The chemical problem at this site on the Lactobacillus DUF1934 domain-containing protein is that its strands and loops mix hydrophobic and aromatic side chains with polar and charged ones. A binder has to cover the greasy surface while leaving the polar groups with hydrogen-bond partners or access to water.

The target sequence is: MTKITYLAREIINNKVNNTVNFTTDATISREKQSFTIVYQEKLLEKATCRIFYNGTDFITINRITDDKISNYFKIQKGKLIDINYFTLYGESKLSIFGKEIIMNRLKDGSNVLKFTYDIYQGQQLLNTHKIYLQIKE

The starting minibinder, 63 residues long, is: MIEKILKNLRRYEKAGKTHENKIQVQFLGKKLSKEELKEMYKNSEGLSEETKKVLKKAIKEKS

Predicted structure:
Amino acid sequence: MTKITYLAREIINNKVNNTVNFTTDATISREKQSFTIVYQEKLLEKATCRIFYNGTDFITINRITDDKISNYFKIQKGKLIDINYFTLYGESKLSIFGKEIIMNRLKDGSNVLKFTYDIYQGQQLLNTHKIYLQIKE
Amino acid sequence: MIEKILKNLRRYEKAGKTHENKIQVQFLGKKLSKEELKEMYKNSEGLSEETKKVLKKAIKEKS
């Protein structure tokens, strides 16, 4: 049974604005150097979250709520990618800039994926996210 | 009712999704009256300063 530990920091004006930390059961699917993690998020309402890592420089995050709102983030290291972002009150275009994507293996045999990305709306930086995802198979 | 909207926005703030709240407030600014937006601002405890700024801007831009 795979478990993940997820630590996320939201950064605004170079200061940590919020920290989220949880451990939950997950499933992992591997293909060559890539993997996909699927887990149930309980932070807001129930949602199914899928994180795909291609093994090098690209991550996608898909979050689907019980209300069928589906958001699909694309994070490419060193590139700005436009996405459509859906909320209860409307849809907006956002741009995501991938800053760091680093994969490490810890001494206990677990894997850690660390990634950082900026979220823009037009030219305005909304926030930066720093994610630490520990995967224990 | 404004209270349900504020409860939703506060949940998003606690989840570290301030970017989502900024976007939601922009849309609410298009859908709600100036008076409704002012009521949201008066009762905006639990929202981030960044979210409150977007709400205040929406109020100023409402004719």
């Amino acid at each position: 049974m795979t478990k993940i530990t997820y630590l996320a920091r939201e950064i605004i004006n170079n200061k940590v604005n919020n920290t989220v930390n949880f451990t939950t059961d997950a499933t992992i699917s591997r293909e060559k150097q890539s993997f996909t993690i699927v887990y149930q998020e309980k932070l807001l309402e129930k949602a199914t979250c899928r994180i795909f890592y291609n093994g090098t420089d690209f991550i996608t995050i898909n979050r689907i709520t019980d209300d069928k709102i589906s958001n699909y983030f694309k994070i490419q290291k060193g590139k700005l990618i436009d996405i459509n972002y859906f909320t209860l009150y409307g849809e907006s275009k956002l741009s995501i800039f991938g800053k760091e994507i680093i994969m490490n293996r810890l001494k206990d045999g677990s894997n850690v994926l660390k990634f950082t990305y900026d979220i823009y709306q037009g030219q305005q930086l909304l926030n930066t996210h720093k994610i630490y995802l520990q995967i224990k198979e | 009712m404004i209270e349900k909207i504020l409860k939703n926005l506060r949940r998003y703030e606690k989840a570290g999704k301030t970017h989502e709240n900024k976007i939601q407030v922009q849309f609410l600014g298009k859908k709600l009256s100036k008076e409704e937006l002012k009521e949201m601002y008066k009762n905006s405890e639990g929202l981030s300063e960044e979210t409150k700024k977007v709400l205040k801007k929406a109020i100023k831009e409402k004719s």

All structures and binding effects here are computed, and only experiments could confirm them. Each candidate is compared with its parent, the best design up to that point.

## Candidate 1: position 23

I to Y at position 23 gives a poorer predicted binder. The isoleucine, in the binder's second helix, rests against target Y85, L94 and L126. Tyrosine may be too bulky there, although the mutant has no reliable pose to confirm it.

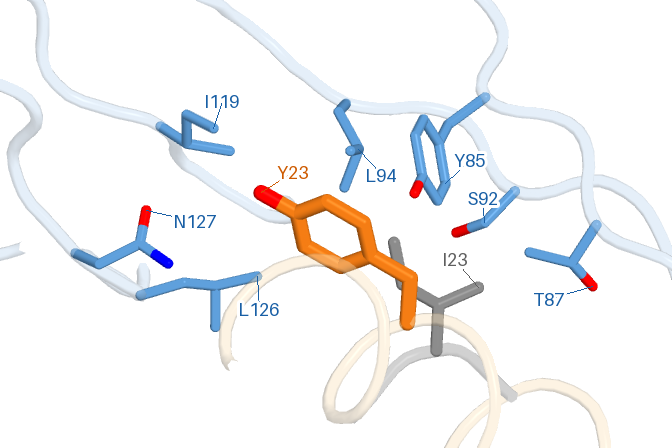
I to Y at position 23 near target Y85, L94 and L126, with the old side chain gray, the new one orange and target residues blue. Dashes in these pictures mark polar contacts in a single prediction; the text goes by what most predictions agree on, which may be fewer bonds.

## Candidate 2: position 18

T to D at position 18 reduces predicted binding. This second-helix threonine hydrogen-bonds to target E10 and N17 and packs against target I12. The mutant cannot be placed with confidence, but a carboxylate beside E10 would plausibly be repelled.

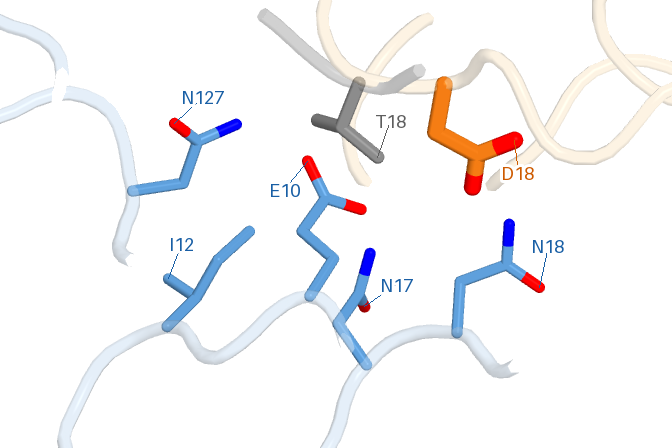
T to D at position 18, with target E10, I12 and N17.

## Candidate 3: position 24

Q to K at position 24 greatly improves predicted binding. Both side chains reach from the second helix to target T87 and Y89, so the direct contacts do not explain the gain. Nearby, binder I23 trades target L126 for T87 and S92, suggesting that the helix settles differently. This candidate becomes the parent.

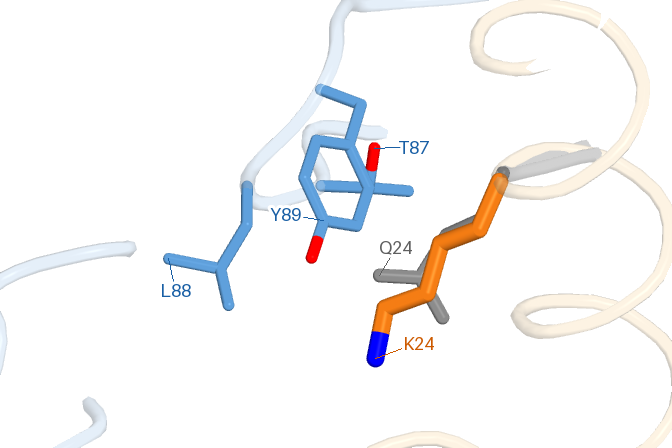
Q to K at position 24, with target T87 and Y89.

## Candidate 4: position 26

Q to N at position 26 is predicted to be harmful. Glutamine on the second helix hydrogen-bonds to target Q121, whereas asparagine only grazes it. The same amide on a chain one carbon shorter apparently lacks the reach.

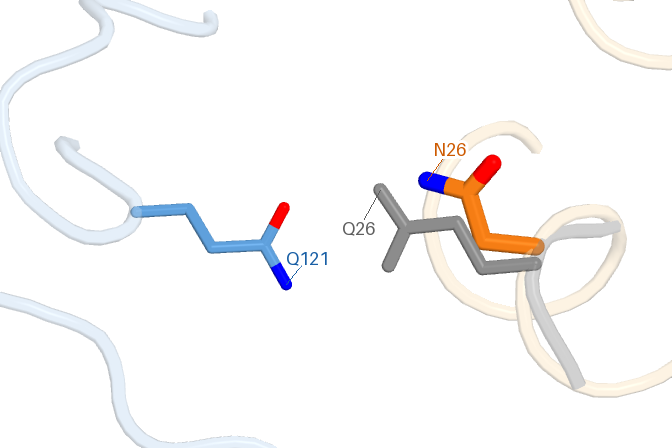
Q to N at position 26, beside target Q121.

## Candidate 5: position 20

With E to Q at position 20, predicted binding is reduced. The second-helix residue keeps its hydrogen bond to target Y85 and its packing with Y85 and T87, but binder I23 slips from target T87 and S92 back to L126. That shift may matter, as may a neutral amide being a weaker acceptor than a carboxylate.

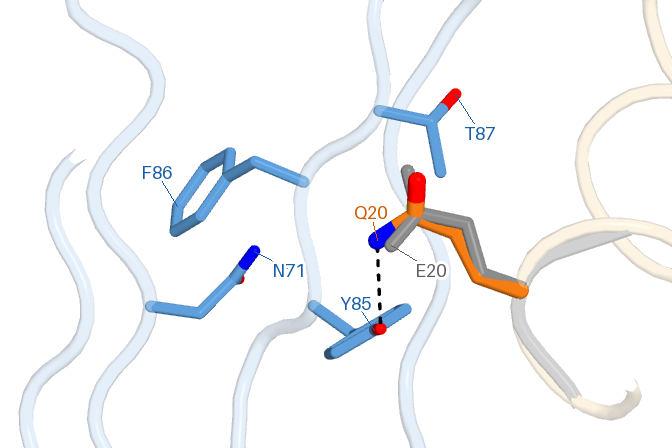
E to Q at position 20, with target Y85 and T87.

## Candidate 6: position 8

N to H at position 8 makes a poorer predicted binder. Asparagine in the first helix just brushes target L88, and histidine brushes both L88 and Y89. Such marginal contacts offer no clear explanation.

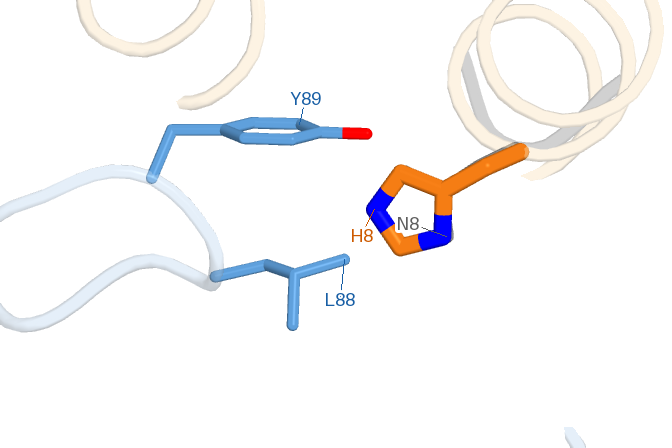
N to H at position 8, near target L88 and Y89.

## Candidate 7: position 18

T to H at position 18 sharply reduces predicted binding. Threonine's hydrogen bonds to target E10 and N17 disappear along with its packing against I12, leaving only a faint contact with N17. The ring is probably too large for this snug polar spot, and new first-helix contacts with target Y89 do not compensate.

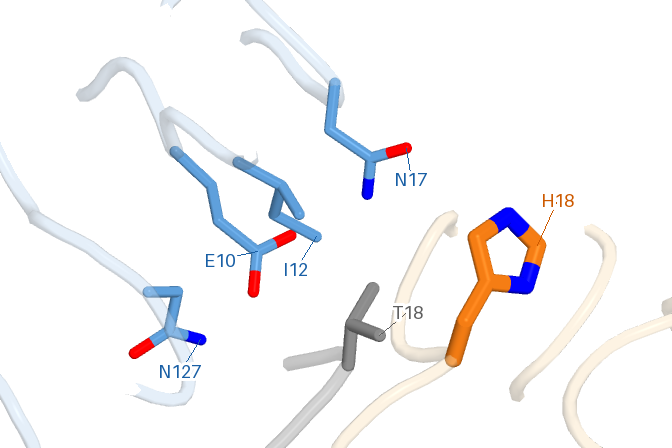
T to H at position 18, with target E10, I12 and N17.

## Candidate 8: position 17

K to L at position 17 is predicted to be helpful. The lysine, in the loop between the first two helices, lies against target L44 and R63, bringing two positive charges together. Leucine makes only glancing contact with target E10 and L44, so the benefit likely comes from removing that repulsion. The mutation is carried forward.

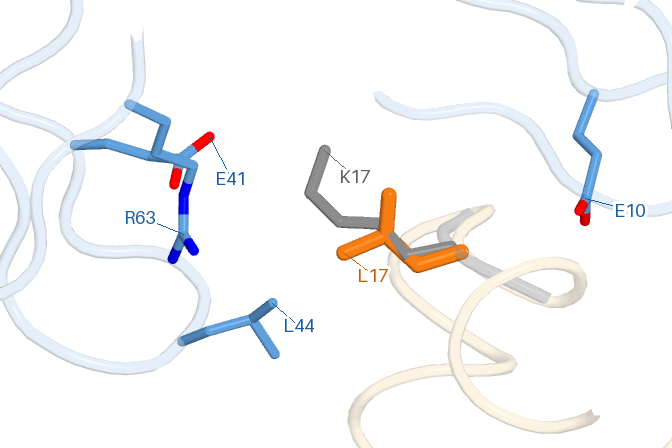
K to L at position 17, with target E10, L44 and R63.

## Candidate 9: position 20

E to Y at position 20 yields a much poorer predicted binder. The parent's glutamate hydrogen-bonds to target Y85 and lies against T87, while the mutant has no dependable placement. A large neutral ring may be unable to reproduce that arrangement.

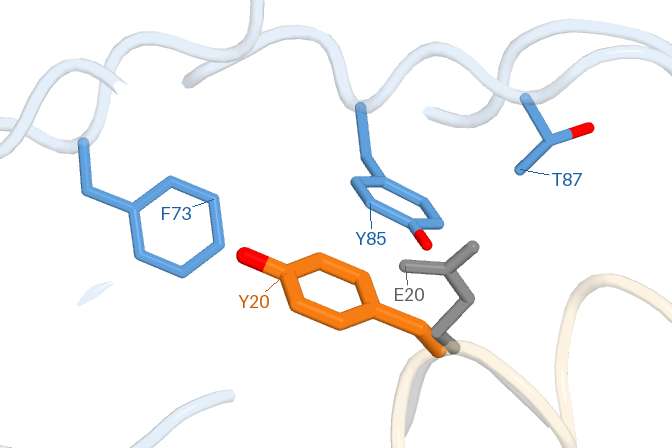
E to Y at position 20, with target F73, Y85 and T87.

## Candidate 10: position 11

R to A at position 11 leaves predicted binding essentially unchanged. The first-helix arginine packs against target L44 and hydrogen-bonds to its backbone, while alanine hardly reaches it. Those contacts seem to add little, perhaps because pinning down a flexible, well-hydrated side chain has its own cost. The parent keeps arginine.

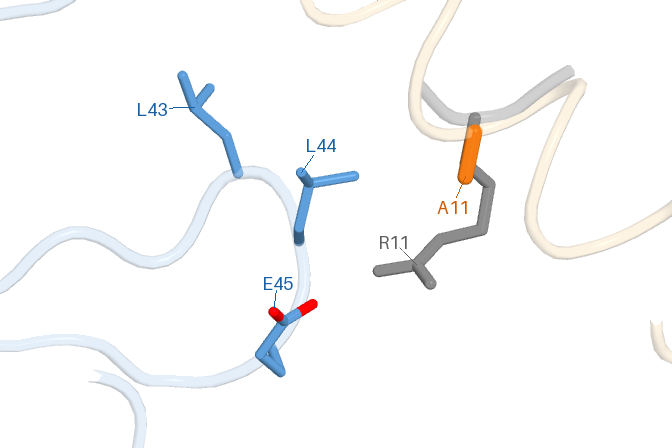
R to A at position 11, with target L43, L44 and E45.

## Candidate 11: position 50

E to K at position 50 is predicted to be harmful. This fourth-helix residue still packs against target I12 but loses its hydrogen bond to target N13. Lysine's side chain cannot accept a hydrogen bond as glutamate's can, which may account for the drop.

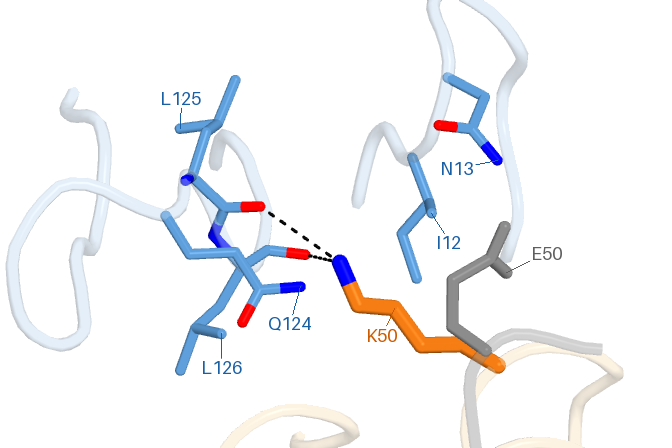
E to K at position 50, beside target I12 and N13.

## Candidate 12: position 13

Predicted binding falls with E to V at position 13. The backbone hydrogen bond to target N18 survives, so the contacts leave this unexplained. One possibility is that beta-branched valine, a relatively poor helix former, unsettles the binder's first helix.

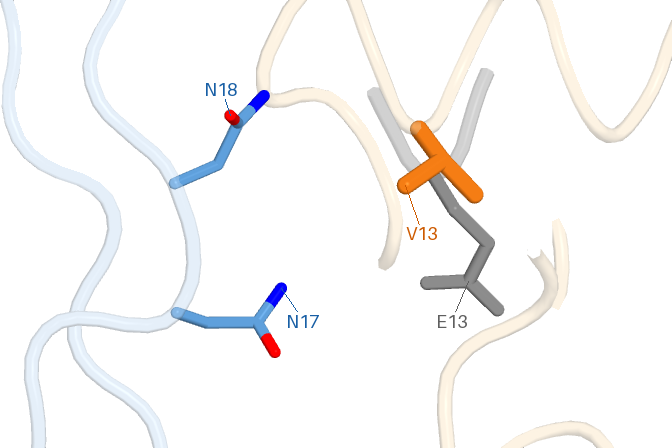
E to V at position 13, near target N17 and N18.

## Candidate 13: position 24

K to L at position 24 greatly reduces predicted binding. Leucine still meets target T87 and Y89, but binder E20 and I23 both lose their packing with T87. Since glutamine, lysine and leucine all touch the same partners, lysine's advantage may lie in its charge or in how it lets its neighbors sit.

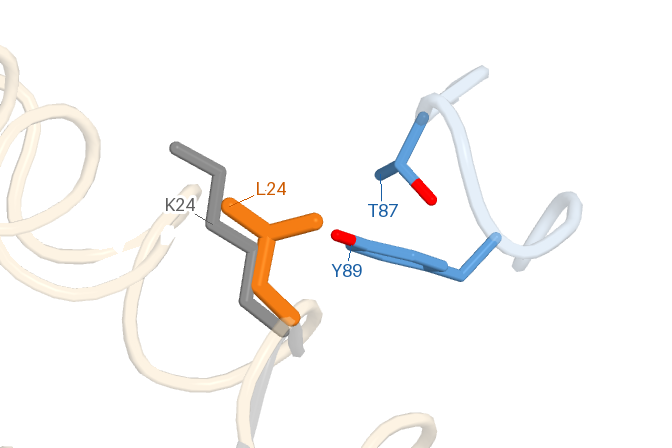
K to L at position 24, with target T87 and Y89.

## Candidate 14: position 22

K to M at position 22 gives a better predicted binder. Lysine on the second helix only skims target L125 and L126, whereas methionine packs against L126. A flexible nonpolar chain plausibly suits this leucine surface better than a charged one. The methionine joins the parent.

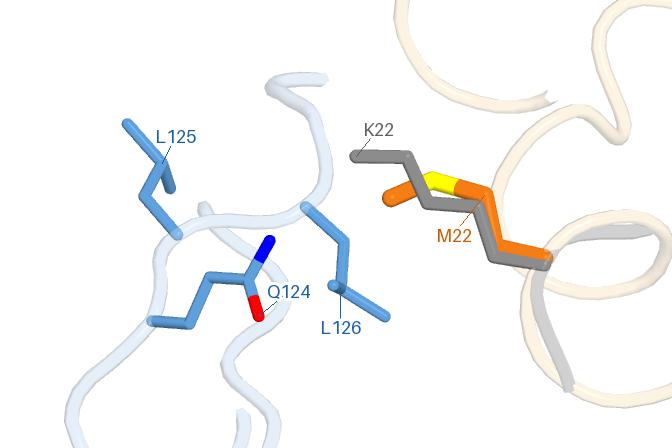
K to M at position 22, with target L125 and L126.

## Candidate 15: position 27

F to I at position 27 is predicted to be very harmful. Phenylalanine on the second helix lies across target Y89, G90 and E91, and isoleucine adds T87 and S92 to these. However, binder T18 loses its hydrogen bonds to target E10, and binder E13 its backbone bond to target N18. The branched side chain may gain local packing by pulling the binder out of register.

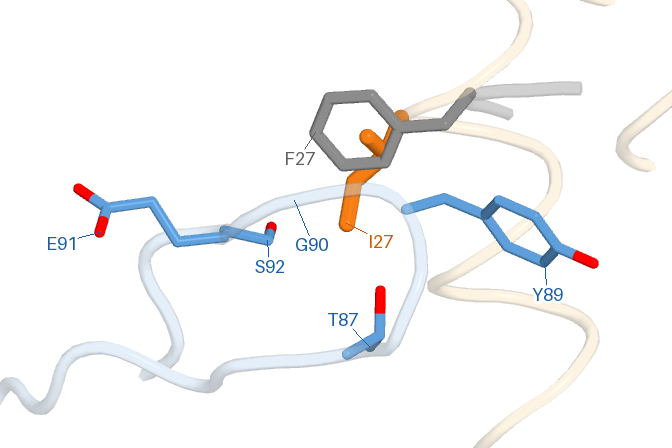
F to I at position 27, with target T87, Y89, G90, E91 and S92.

## Candidate 16: position 23

I to Y at position 23, now on the updated parent, strongly reduces predicted binding. Here isoleucine nestles among target Y85, T87, S92 and L94. Tyrosine again produces no trustworthy pose, so crowding remains a reasonable but unconfirmed explanation.

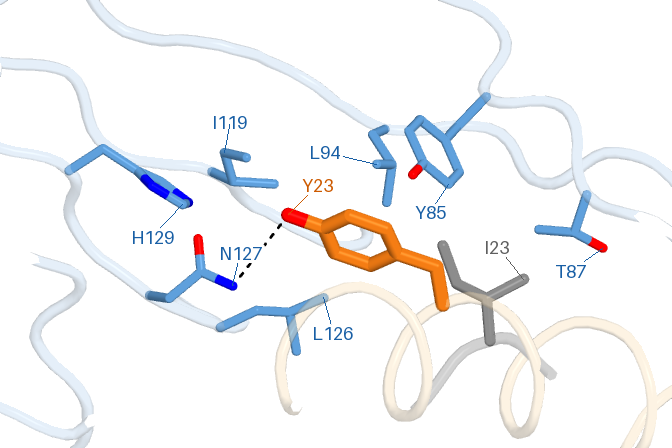
I to Y at position 23, with target Y85, T87 and L94.

## Candidate 17: position 19

H to L at position 19 makes a far poorer predicted binder. The second-helix histidine hydrogen-bonds to target Y85 and N127 while packing against them, I119 and L126. Leucine retains only the I119 and L126 contacts, and the binder also loses hydrogen bonds to target E10 and N18. This spot appears to need polar atoms as well as bulk.

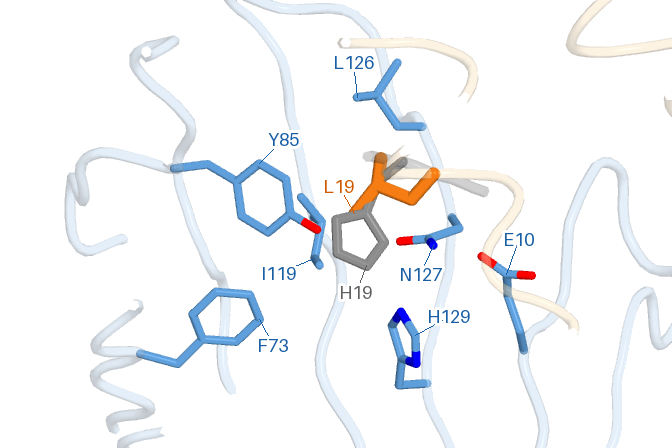
H to L at position 19, with target Y85, I119, L126 and N127.

## Candidate 18: position 27

F to L at position 27 lowers predicted binding. Leucine keeps target Y89 and G90 but misses E91, and binder I23 loses its packing with target Y85 and T87. Together with the isoleucine result, this suggests that a flat ring fits over the glycine better than an aliphatic group does.

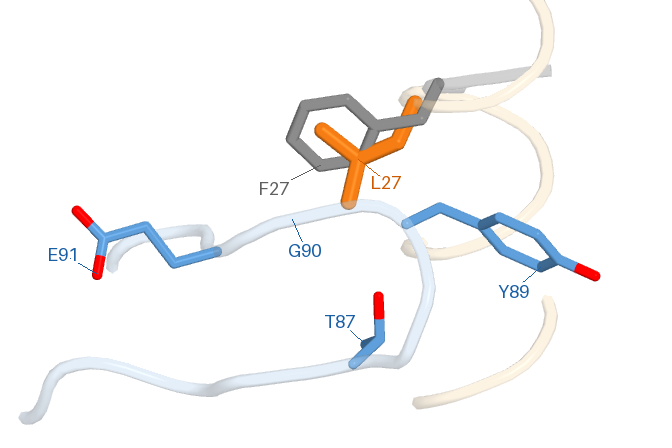
F to L at position 27, with target Y89, G90 and E91.

## Candidate 19: position 18

T to S at position 18 is predicted to be harmless. Serine preserves the hydrogen bonds to target E10 and N17 while giving up the packing against I12. Given the aspartate and histidine results, a small hydroxyl-bearing side chain seems to be what counts, with the methyl group dispensable. The parent retains threonine.

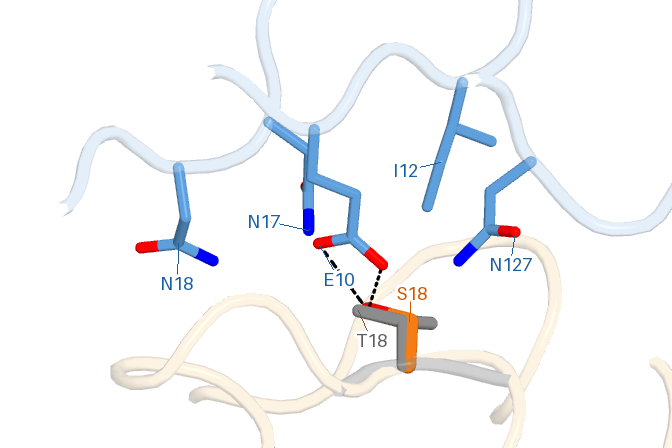
T to S at position 18, with target E10, I12 and N17.

## What the predictions favor

The best design combines K to L at position 17, K to M at position 22 and Q to K at position 24. It is a far better predicted binder than the start, with a confidently modelled interface.

Its sequence is: MIEKILKNLRRYEKAGLTHENMIKVQFLGKKLSKEELKEMYKNSEGLSEETKKVLKKAIKEKS

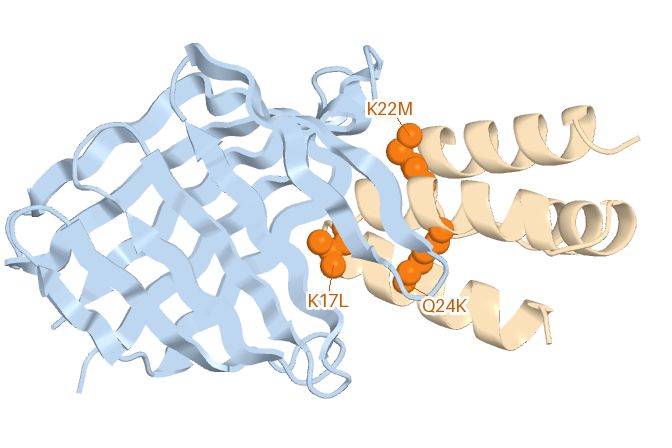
The whole final complex, with the target pale blue, the binder pale orange and side chains that differ from the start as orange spheres.

In the models, the binder's second helix carries most of the interface. Its polar contacts favor threonine or serine at 18 for target E10 and N17, histidine at 19 for target Y85 and N127, glutamate at 20 for target Y85, and glutamine's reach at 26 for target Q121. Its packing favors methionine at 22 against target L126, isoleucine at 23 near target L94, lysine at 24 over target T87 and Y89, and phenylalanine at 27 across target G90. Elsewhere on the binder, the predictions prefer an uncharged residue at 17, glutamate at 13 and 50, and asparagine over histidine at 8, while the arginine at 11 is optional.

The predictions argue against placing like charges beside target R63 or E10, introducing large rings at binder positions 18, 20 or 23, and substituting aliphatic side chains at 19, 24 or 27. They also caution against judging a mutation by its own contacts, since extra local packing can come with lost hydrogen bonds elsewhere.